The starting design is an antibody Fv set against a contact-dependent growth inhibition system immunity protein from Nocardiopsaceae.

Target: METPEEKYKNLSYLFNCYLHQDWTIEGENLSEVFDSSQALQNLSGGIQREAETLLAEEYDNQFLDDIFFGQWGAGYEPEADGLDDWQHVLKEIVRYCDRYTEVE

Starting design: VH: EVQLQQSGAELVKPGASVKLSCKASGYTFPSHIMHWVKQRPGRGLEWIGRIKEESGKSKYNEKFKSKATLTVDKPSSTAYMQLSSLTSEDSAVYYCARYGYGGYITSYYWGQGTTLTVSS VL: QAVVTQESALTTSPGETVTLTCRSSTGIDRRRHFVNWVQEKPDHLFTGLIGGRNNRNPGVPARFSGSLIGNKAALTITGAQTEDEAIYFCALQLKNDSVFGGGTKLTVL

Co-folded model of the target and the binder:
Amino acid sequence: METPEEKYKNLSYLFNCYLHQDWTIEGENLSEVFDSSQALQNLSGGIQREAETLLAEEYDNQFLDDIFFGQWGAGYEPEADGLDDWQHVLKEIVRYCDRYTEVE
Amino acid sequence: EVQLQQSGAELVKPGASVKLSCKASGYTFPSHIMHWVKQRPGRGLEWIGRIKEESGKSKYNEKFKSKATLTVDKPSSTAYMQLSSLTSEDSAVYYCARYGYGGYITSYYWGQGTTLTVSS
Amino acid sequence: QAVVTQESALTTSPGETVTLTCRSSTGIDRRRHFVNWVQEKPDHLFTGLIGGRNNRNPGVPARFSGSLIGNKAALTITGAQTEDEAIYFCALQLKNDSVFGGGTKLTVL
Repeated sequence: METPEEKYKNLSYLFNCYLHQDWTIEGENLSEVFDSSQALQNLSGGIQREAETLLAEEYDNQFLDDIFFGQWGAGYEPEADGLDDWQHVLKEIVRYCDRYTEVE
Repeated sequence: EVQLQQSGAELVKPGASVKLSCKASGYTFPSHIMHWVKQRPGRGLEWIGRIKEESGKSKYNEKFKSKATLTVDKPSSTAYMQLSSLTSEDSAVYYCARYGYGGYITSYYWGQGTTLTVSS
Repeated sequence: QAVVTQESALTTSPGETVTLTCRSSTGIDRRRHFVNWVQEKPDHLFTGLIGGRNNRNPGVPARFSGSLIGNKAALTITGAQTEDEAIYFCALQLKNDSVFGGGTKLTVL
């Protein structure tokens, strides 16, 4: 059984190392951030699986806000991609990761 | 151990340009972002801008966009700030402050400052 | 442009708990904004104290803690020491800007 830290290690890395308080140096939106980093692209399979796992938990918006803004220190906000909340951000992450798990 | 070493004091004439340096050592994270800050007596601290050491991409305080240019030399782990068209308002102590991101820990360190005096 | 405000001066004694505050004219969103804290000692010696989500910088004594309460950020020193006498700045990290407060001169008598 995975611990919570093992369960989301790749997804939290995206936020800790890229989508942090200085995140706009990385890019203007999710796609630019992913495109800027081979390291993120190499982790896209793990990031995708963990995003799918988190979506399947069906947590409410307040709980997801506490994870992303609080625990993982996100500087990135859903509004940067015109998205309403973290549920939509997670769906977008899953869709974008398909780009790198199949072709690259 | 010393994490950031800034270049020495500068005395320059109005209208000139100067290039200040900030060399990083000691710690390594997945991502490093160097911030630059201006301090004048009685004026507190002003944020100038930031640059990602790995890519050279930068963002500026709008107030400083025409004054400051940030660059990096990756092989030497040295960040630079060039200040152009100097006036007496540019006389200040300038700091670099380095953020390391990764592993749920954000670490940042400040350089010792470089005093710039612009005098006719 | 946001204006960040701090107490101009505070006095405490060794062993006391003191709290420095930082507030923004445009407000601080506890979940979305970041406030960094830095200490300035004589001869322009700056030490980063708090960054990220109230994360204490490595090597910073445990008596320093950061928090976001209501519409303001706070730096708390639990059990102040004489060497804590310094000027403390907060910086509100915005999307494409960082705005410093005016600094709080802390005196420890």

Numbering runs sequentially along each chain. The antibody surrounds the target's His20–Gln21–Asp22 loop, with heavy-chain Ile33, His35, Arg50 and Tyr101 converging on Asp22. Heavy-chain Lys52 and Lys59 pair with target Glu26 and Glu28, while the light chain reaches Gln21, Thr24 and the stretch from Gln62 to Glu79.

All structures and binding outcomes here are computed, not measured. Each design adds one mutation to the baseline, the best design so far, and the mutation is carried forward only if predicted binding improves.

## Design 1

What does heavy-chain S31N do in CDR-H1?

Prediction: Binding is expected to stay about the same. Ser31 only grazes target Cys17, His20 and Glu26, and asparagine only grazes Tyr13, so neither appears to contribute much.

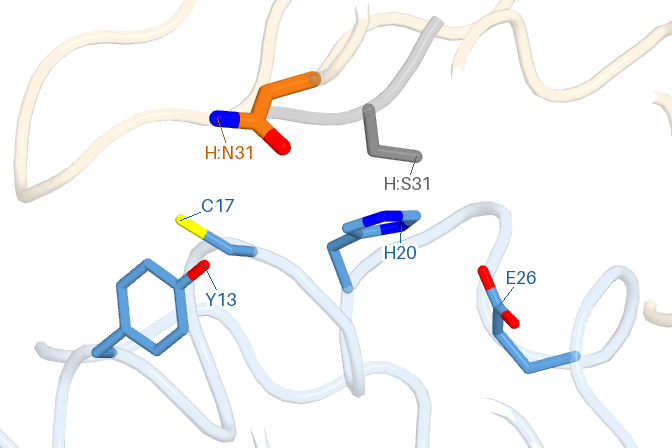
Heavy-chain S31N near Tyr13, Cys17, His20 and Glu26, with the old side chain gray, the new one orange and target residues blue. Here and below, any dashes link polar atoms that lie close in one sampled model; only those that persist from model to model count as bonds in the text.

## Design 2

How does heavy-chain Y101K fare in CDR-H3?

Prediction: Predicted binding is weaker. Tyr101 lies against target His20, Gln21 and Asp22 and hydrogen-bonds to Asp22. Lysine could in principle pair with that aspartate, but merely brushes Cys17.

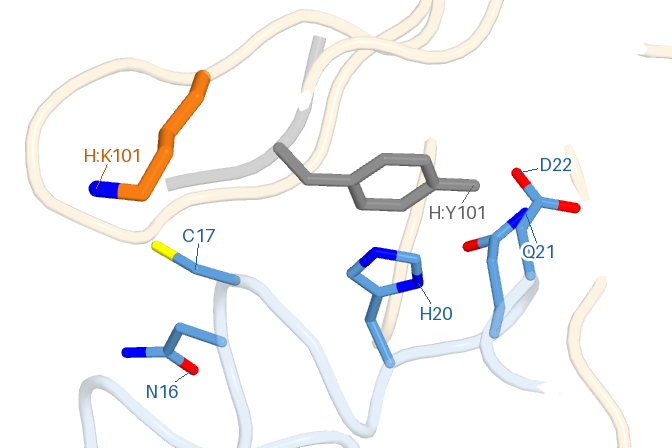
Heavy-chain Y101K with target Asn16, Cys17 and His20–Asp22.

## Design 3

What about another aromatic, heavy-chain Y101W?

Prediction: This design is predicted to bind worse. Tryptophan rests on target Cys17, giving up tyrosine's loop contacts. Aromatic character alone seems insufficient; tyrosine's shape and hydroxyl probably both matter.

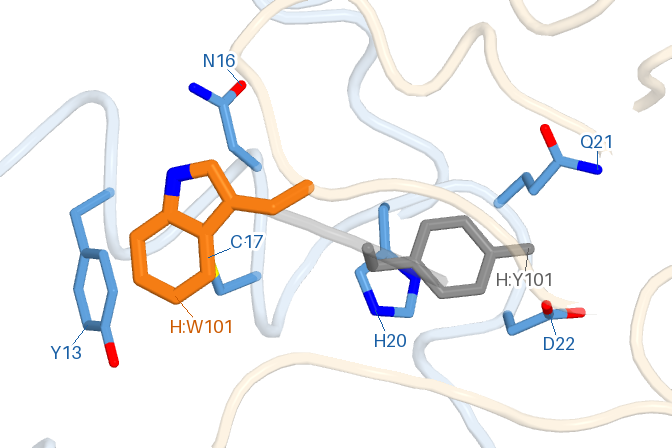
Heavy-chain Y101W with target Tyr13, Asn16, Cys17 and His20–Asp22.

## Design 4

What follows from light-chain G52R in CDR-L2?

Prediction: Weaker binding is predicted. Gly52 hydrogen-bonds to target Gln21 through its backbone. Arginine loses that bond and only skims nearby residues, suggesting that its bulk prevents a close approach.

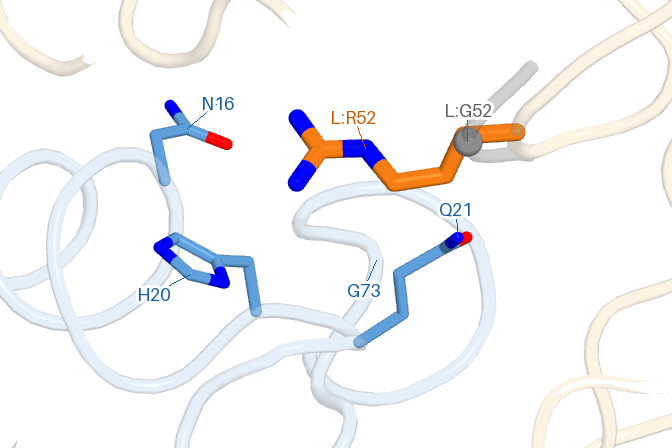
Light-chain G52R with target Asn16, His20, Gln21 and Gly73.

## Design 5

How does light-chain R32N in CDR-L1 affect binding?

Prediction: Predicted binding weakens. Arg32 packs against target Phe69 and forms salt bridges with Glu77 and Glu79, which short, neutral asparagine cannot replace. The antibody also shifts, costing heavy-chain Tyr101 its hold on Asp22.

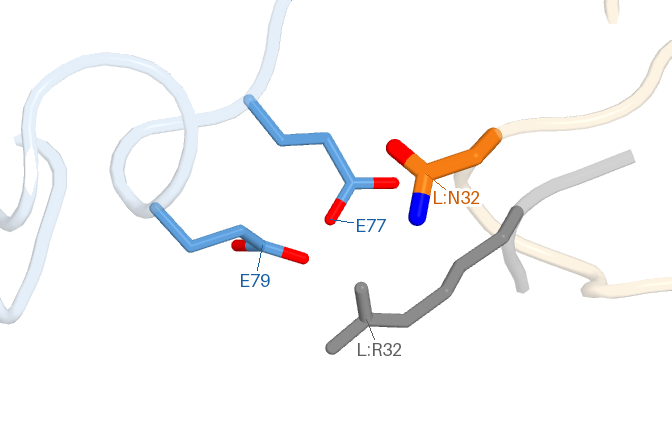
Light-chain R32N with target Glu77 and Glu79, the old binder overlaid on the new pose.

## Design 6

What does heavy-chain G103N do in CDR-H3?

Prediction: Predicted binding is stronger, making this the baseline. Glycine and asparagine both only graze target Asn16, but heavy-chain Tyr101 gains a hydrogen bond to Gln21, while light-chain Arg31 loses one to Gln62. The benefit may be indirect, through the shape of CDR-H3.

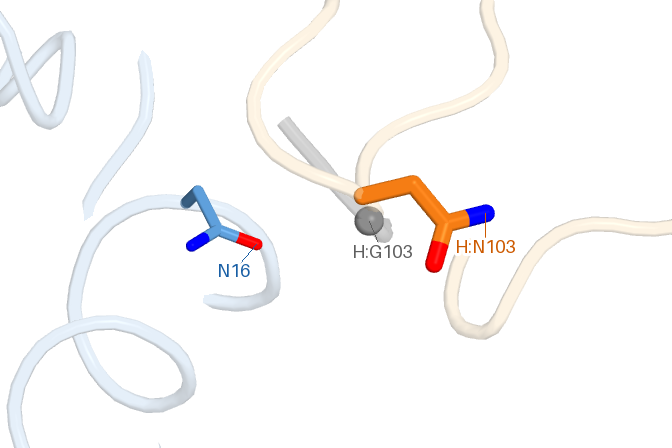
Heavy-chain G103N with target Asn16.

## Design 7

How does the neighbouring heavy-chain G102A fare?

Prediction: It is predicted to bind worse. Both residues have little target contact, yet heavy-chain Tyr101 loses its bond to Gln21 and Tyr104 its packing on Ser12. The loop may need glycine's backbone freedom here.

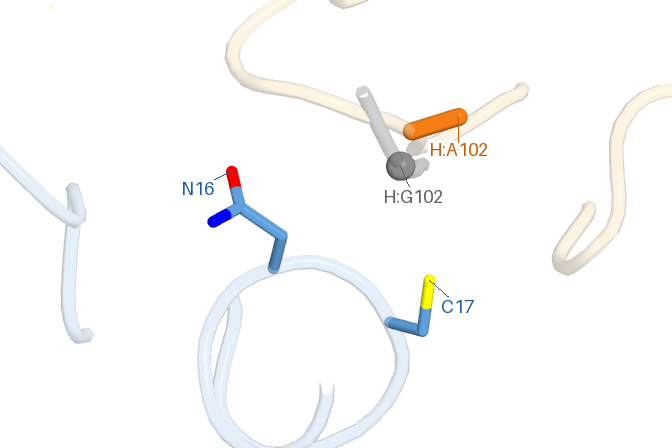
Heavy-chain G102A with target Asn16 and Cys17.

## Design 8

What happens with light-chain Q93D in CDR-L3?

Prediction: Predicted binding changes little. Aspartate keeps glutamine's packing against target Gln21 and adds a hydrogen bond. However, it sits near the like-charged Asp22, and heavy-chain Tyr101 loses its Gln21 bond, so the effects may cancel.

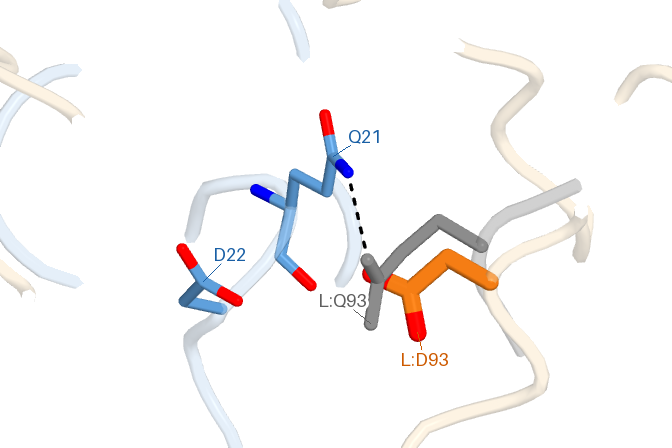
Light-chain Q93D with target Gln21 and Asp22.

## Design 9

What is the effect of heavy-chain Y99R in CDR-H3?

Prediction: The design is predicted to bind worse. Tyr99 hardly meets the target, whereas arginine bonds to the Asn16 backbone and packs against His20. Heavy-chain Tyr101 loses His20 and Gln21, suggesting that arginine displaces a more useful neighbour.

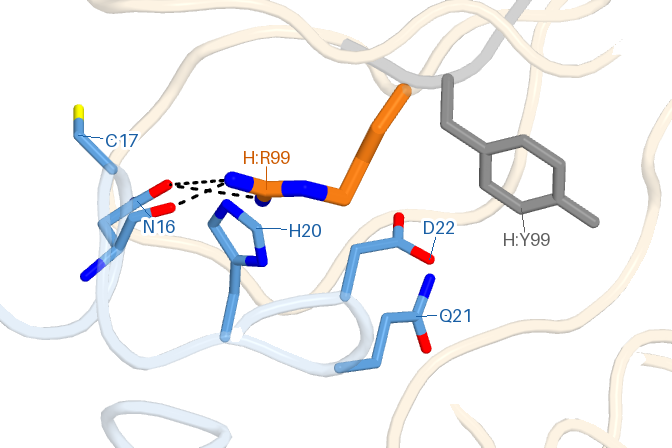
Heavy-chain Y99R with target Asn16, Cys17 and His20–Asp22.

## Design 10

How does heavy-chain H35Y in CDR-H1 compare?

Prediction: Predicted binding is essentially unchanged. Like histidine, tyrosine hydrogen-bonds to target Asp22, and its added packing there brings no clear benefit.

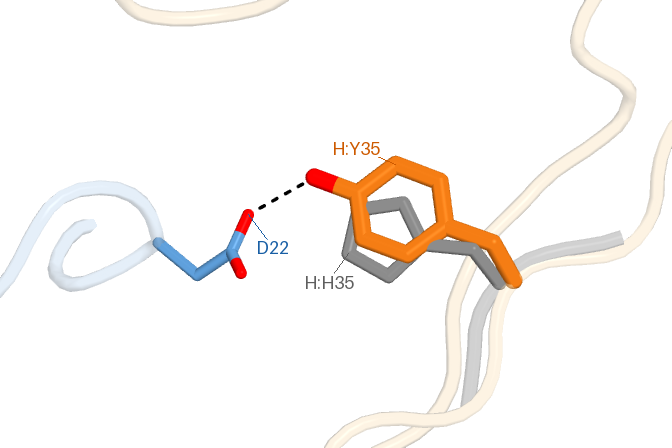
Heavy-chain H35Y with target Asp22.

## Design 11

What does heavy-chain I33R do in the same loop?

Prediction: Predicted binding is far weaker. Ile33 packs against target Asp22 and Ile25. Arginine gains an Asp22 salt bridge and a His20 hydrogen bond but abandons Ile25, and heavy-chain His35, Arg50 and Tyr101 each lose a hydrogen bond. It probably crowds a site suited to a compact hydrophobe.

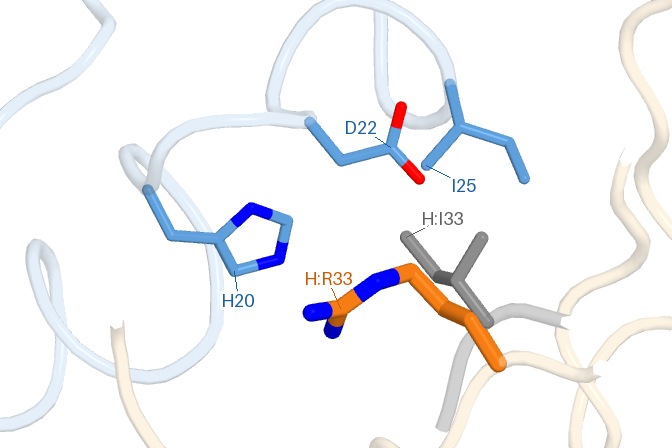
Heavy-chain I33R with target His20, Asp22 and Ile25.

## Design 12

How does heavy-chain Y101D fare?

Prediction: It is predicted to bind much worse. Tyrosine's packing and hydrogen bonds on the target's His20–Asp22 loop vanish, and aspartate finds no lasting contact. Repulsion from Asp22 may compound the loss of the ring.

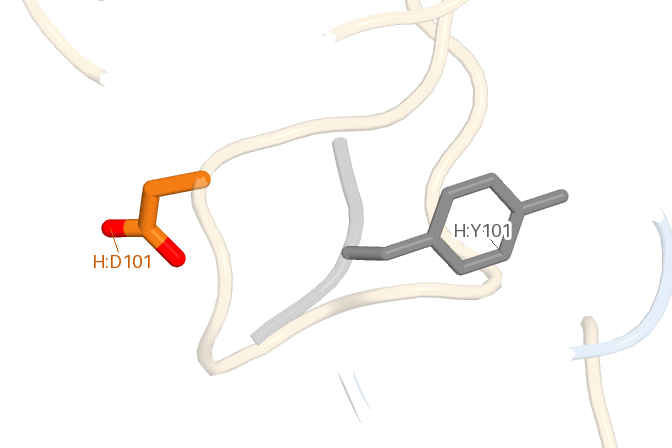
Heavy-chain Y101D, the old binder overlaid on the new pose.

## Design 13

What happens with heavy-chain H35R?

Prediction: Predicted binding holds about level. A salt bridge replaces histidine's hydrogen bond to target Asp22. All three residues seen here engage that carboxylate, which may explain the tolerance.

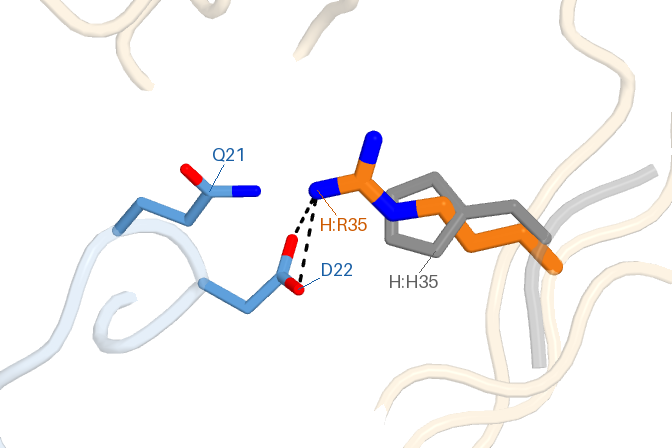
Heavy-chain H35R with target Gln21 and Asp22.

## Design 14

What does heavy-chain F29L do in CDR-H1?

Prediction: The design is predicted to bind better and becomes the baseline. Neither residue makes lasting target contact, and light-chain Gln93 stops packing against Gln21, so the contacts do not explain the gain.

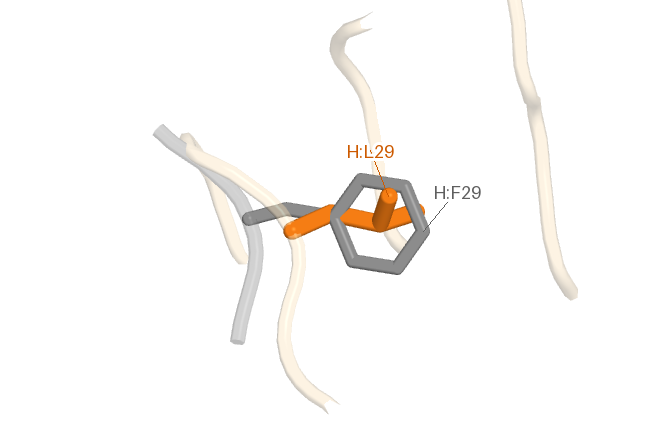
Close-up of heavy-chain F29L.

## Design 15

How does light-chain R30Y in CDR-L1 compare?

Prediction: Little change in binding is predicted. Neither side chain engages the target steadily. Light-chain Asn36 and Gln93 gain hydrogen bonds to Gln21 without evident benefit.

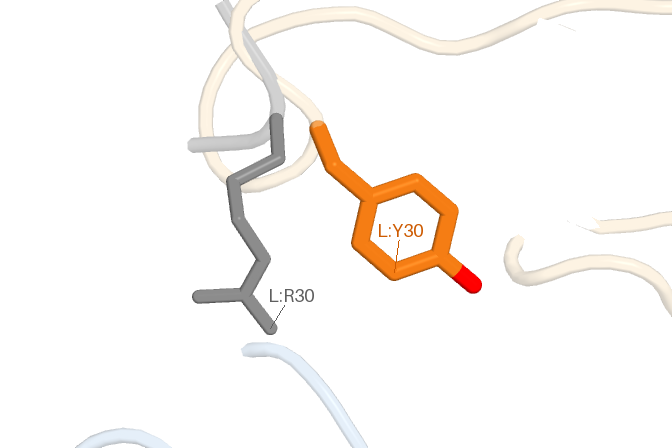
Close-up of light-chain R30Y.

## Design 16

What is the effect of light-chain G52V?

Prediction: Much weaker binding is predicted. Valine packs against target Gln21 but, like arginine, loses glycine's backbone hydrogen bond. The position appears to leave little room for a side chain.

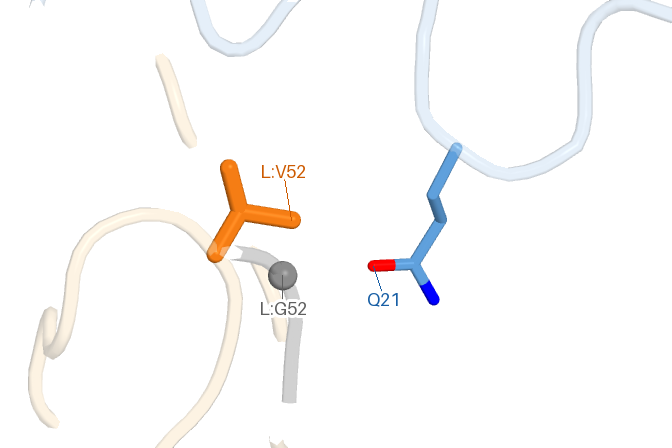
Light-chain G52V with target Gln21.

## Design 17

What follows from heavy-chain Y104L in CDR-H3?

Prediction: Predicted binding is about the same. Leucine gives up tyrosine's contacts with target Ser12, keeps the Glu5 packing and the backbone bond to Asn16, and adds packing against Asn16 and Trp72. The hydroxyl seems dispensable.

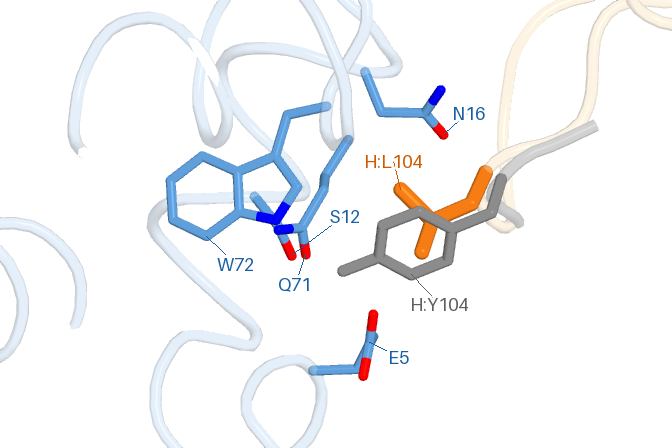
Heavy-chain Y104L with target Glu5, Ser12, Asn16, Gln71 and Trp72.

## Design 18

How does heavy-chain G102P fare?

Prediction: This design is predicted to bind far worse. Proline loses glycine's faint contacts with target Asn16 and Cys17, and heavy-chain Tyr101 leaves His20 and Gln21. As with alanine, restricting this backbone probably misplaces the tyrosine.

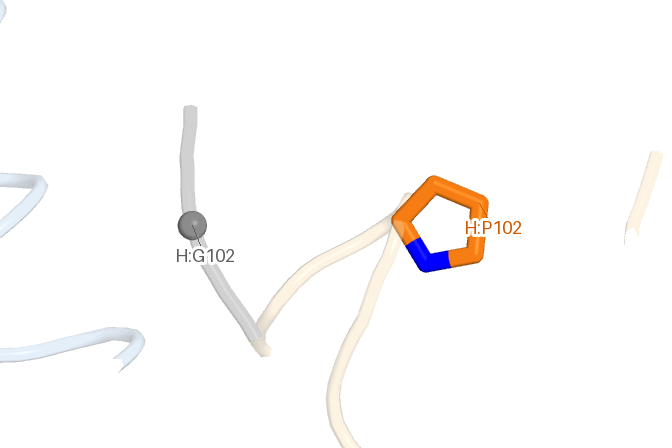
Heavy-chain G102P, the old binder overlaid on the new pose.

## The resulting design

The best design carries heavy-chain G103N and F29L. It is predicted to bind better than the starting design, with a confidently modelled interface.

Final design: VH: EVQLQQSGAELVKPGASVKLSCKASGYTLPSHIMHWVKQRPGRGLEWIGRIKEESGKSKYNEKFKSKATLTVDKPSSTAYMQLSSLTSEDSAVYYCARYGYGNYITSYYWGQGTTLTVSS VL: QAVVTQESALTTSPGETVTLTCRSSTGIDRRRHFVNWVQEKPDHLFTGLIGGRNNRNPGVPARFSGSLIGNKAALTITGAQTEDEAIYFCALQLKNDSVFGGGTKLTVL

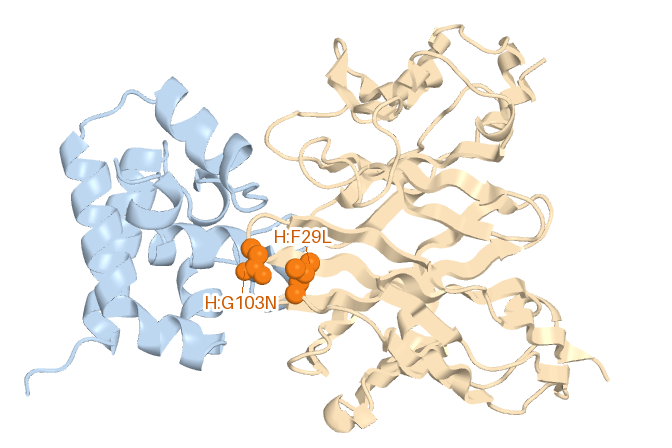
The final complex, with the target pale blue, the binder pale orange and the mutated side chains as orange spheres.

## What this target wants

The predictions favor a close fit around the target's His20–Asp22 loop. That means tyrosine at heavy-chain 101, compact hydrophobic isoleucine at heavy-chain 33, and a hydrogen-bond donor for Asp22 at heavy-chain 35, where histidine, tyrosine and arginine all serve. Light-chain Arg32 supplies a favored positive charge near Glu77. Heavy-chain Arg50, Lys52 and Lys59 also pair with target acids, though their importance is untested.

Glycine is favored at light-chain 52 and heavy-chain 102, as are heavy-chain Asn103 and Leu29, whose effects may be indirect. Heavy-chain 104 accepts tyrosine or leucine.

The predictions argue against lysine, tryptophan or aspartate at heavy-chain 101, against side chains at those two glycines, and against arginine at heavy-chain 33 or 99, where new contacts come at the expense of neighbouring ones.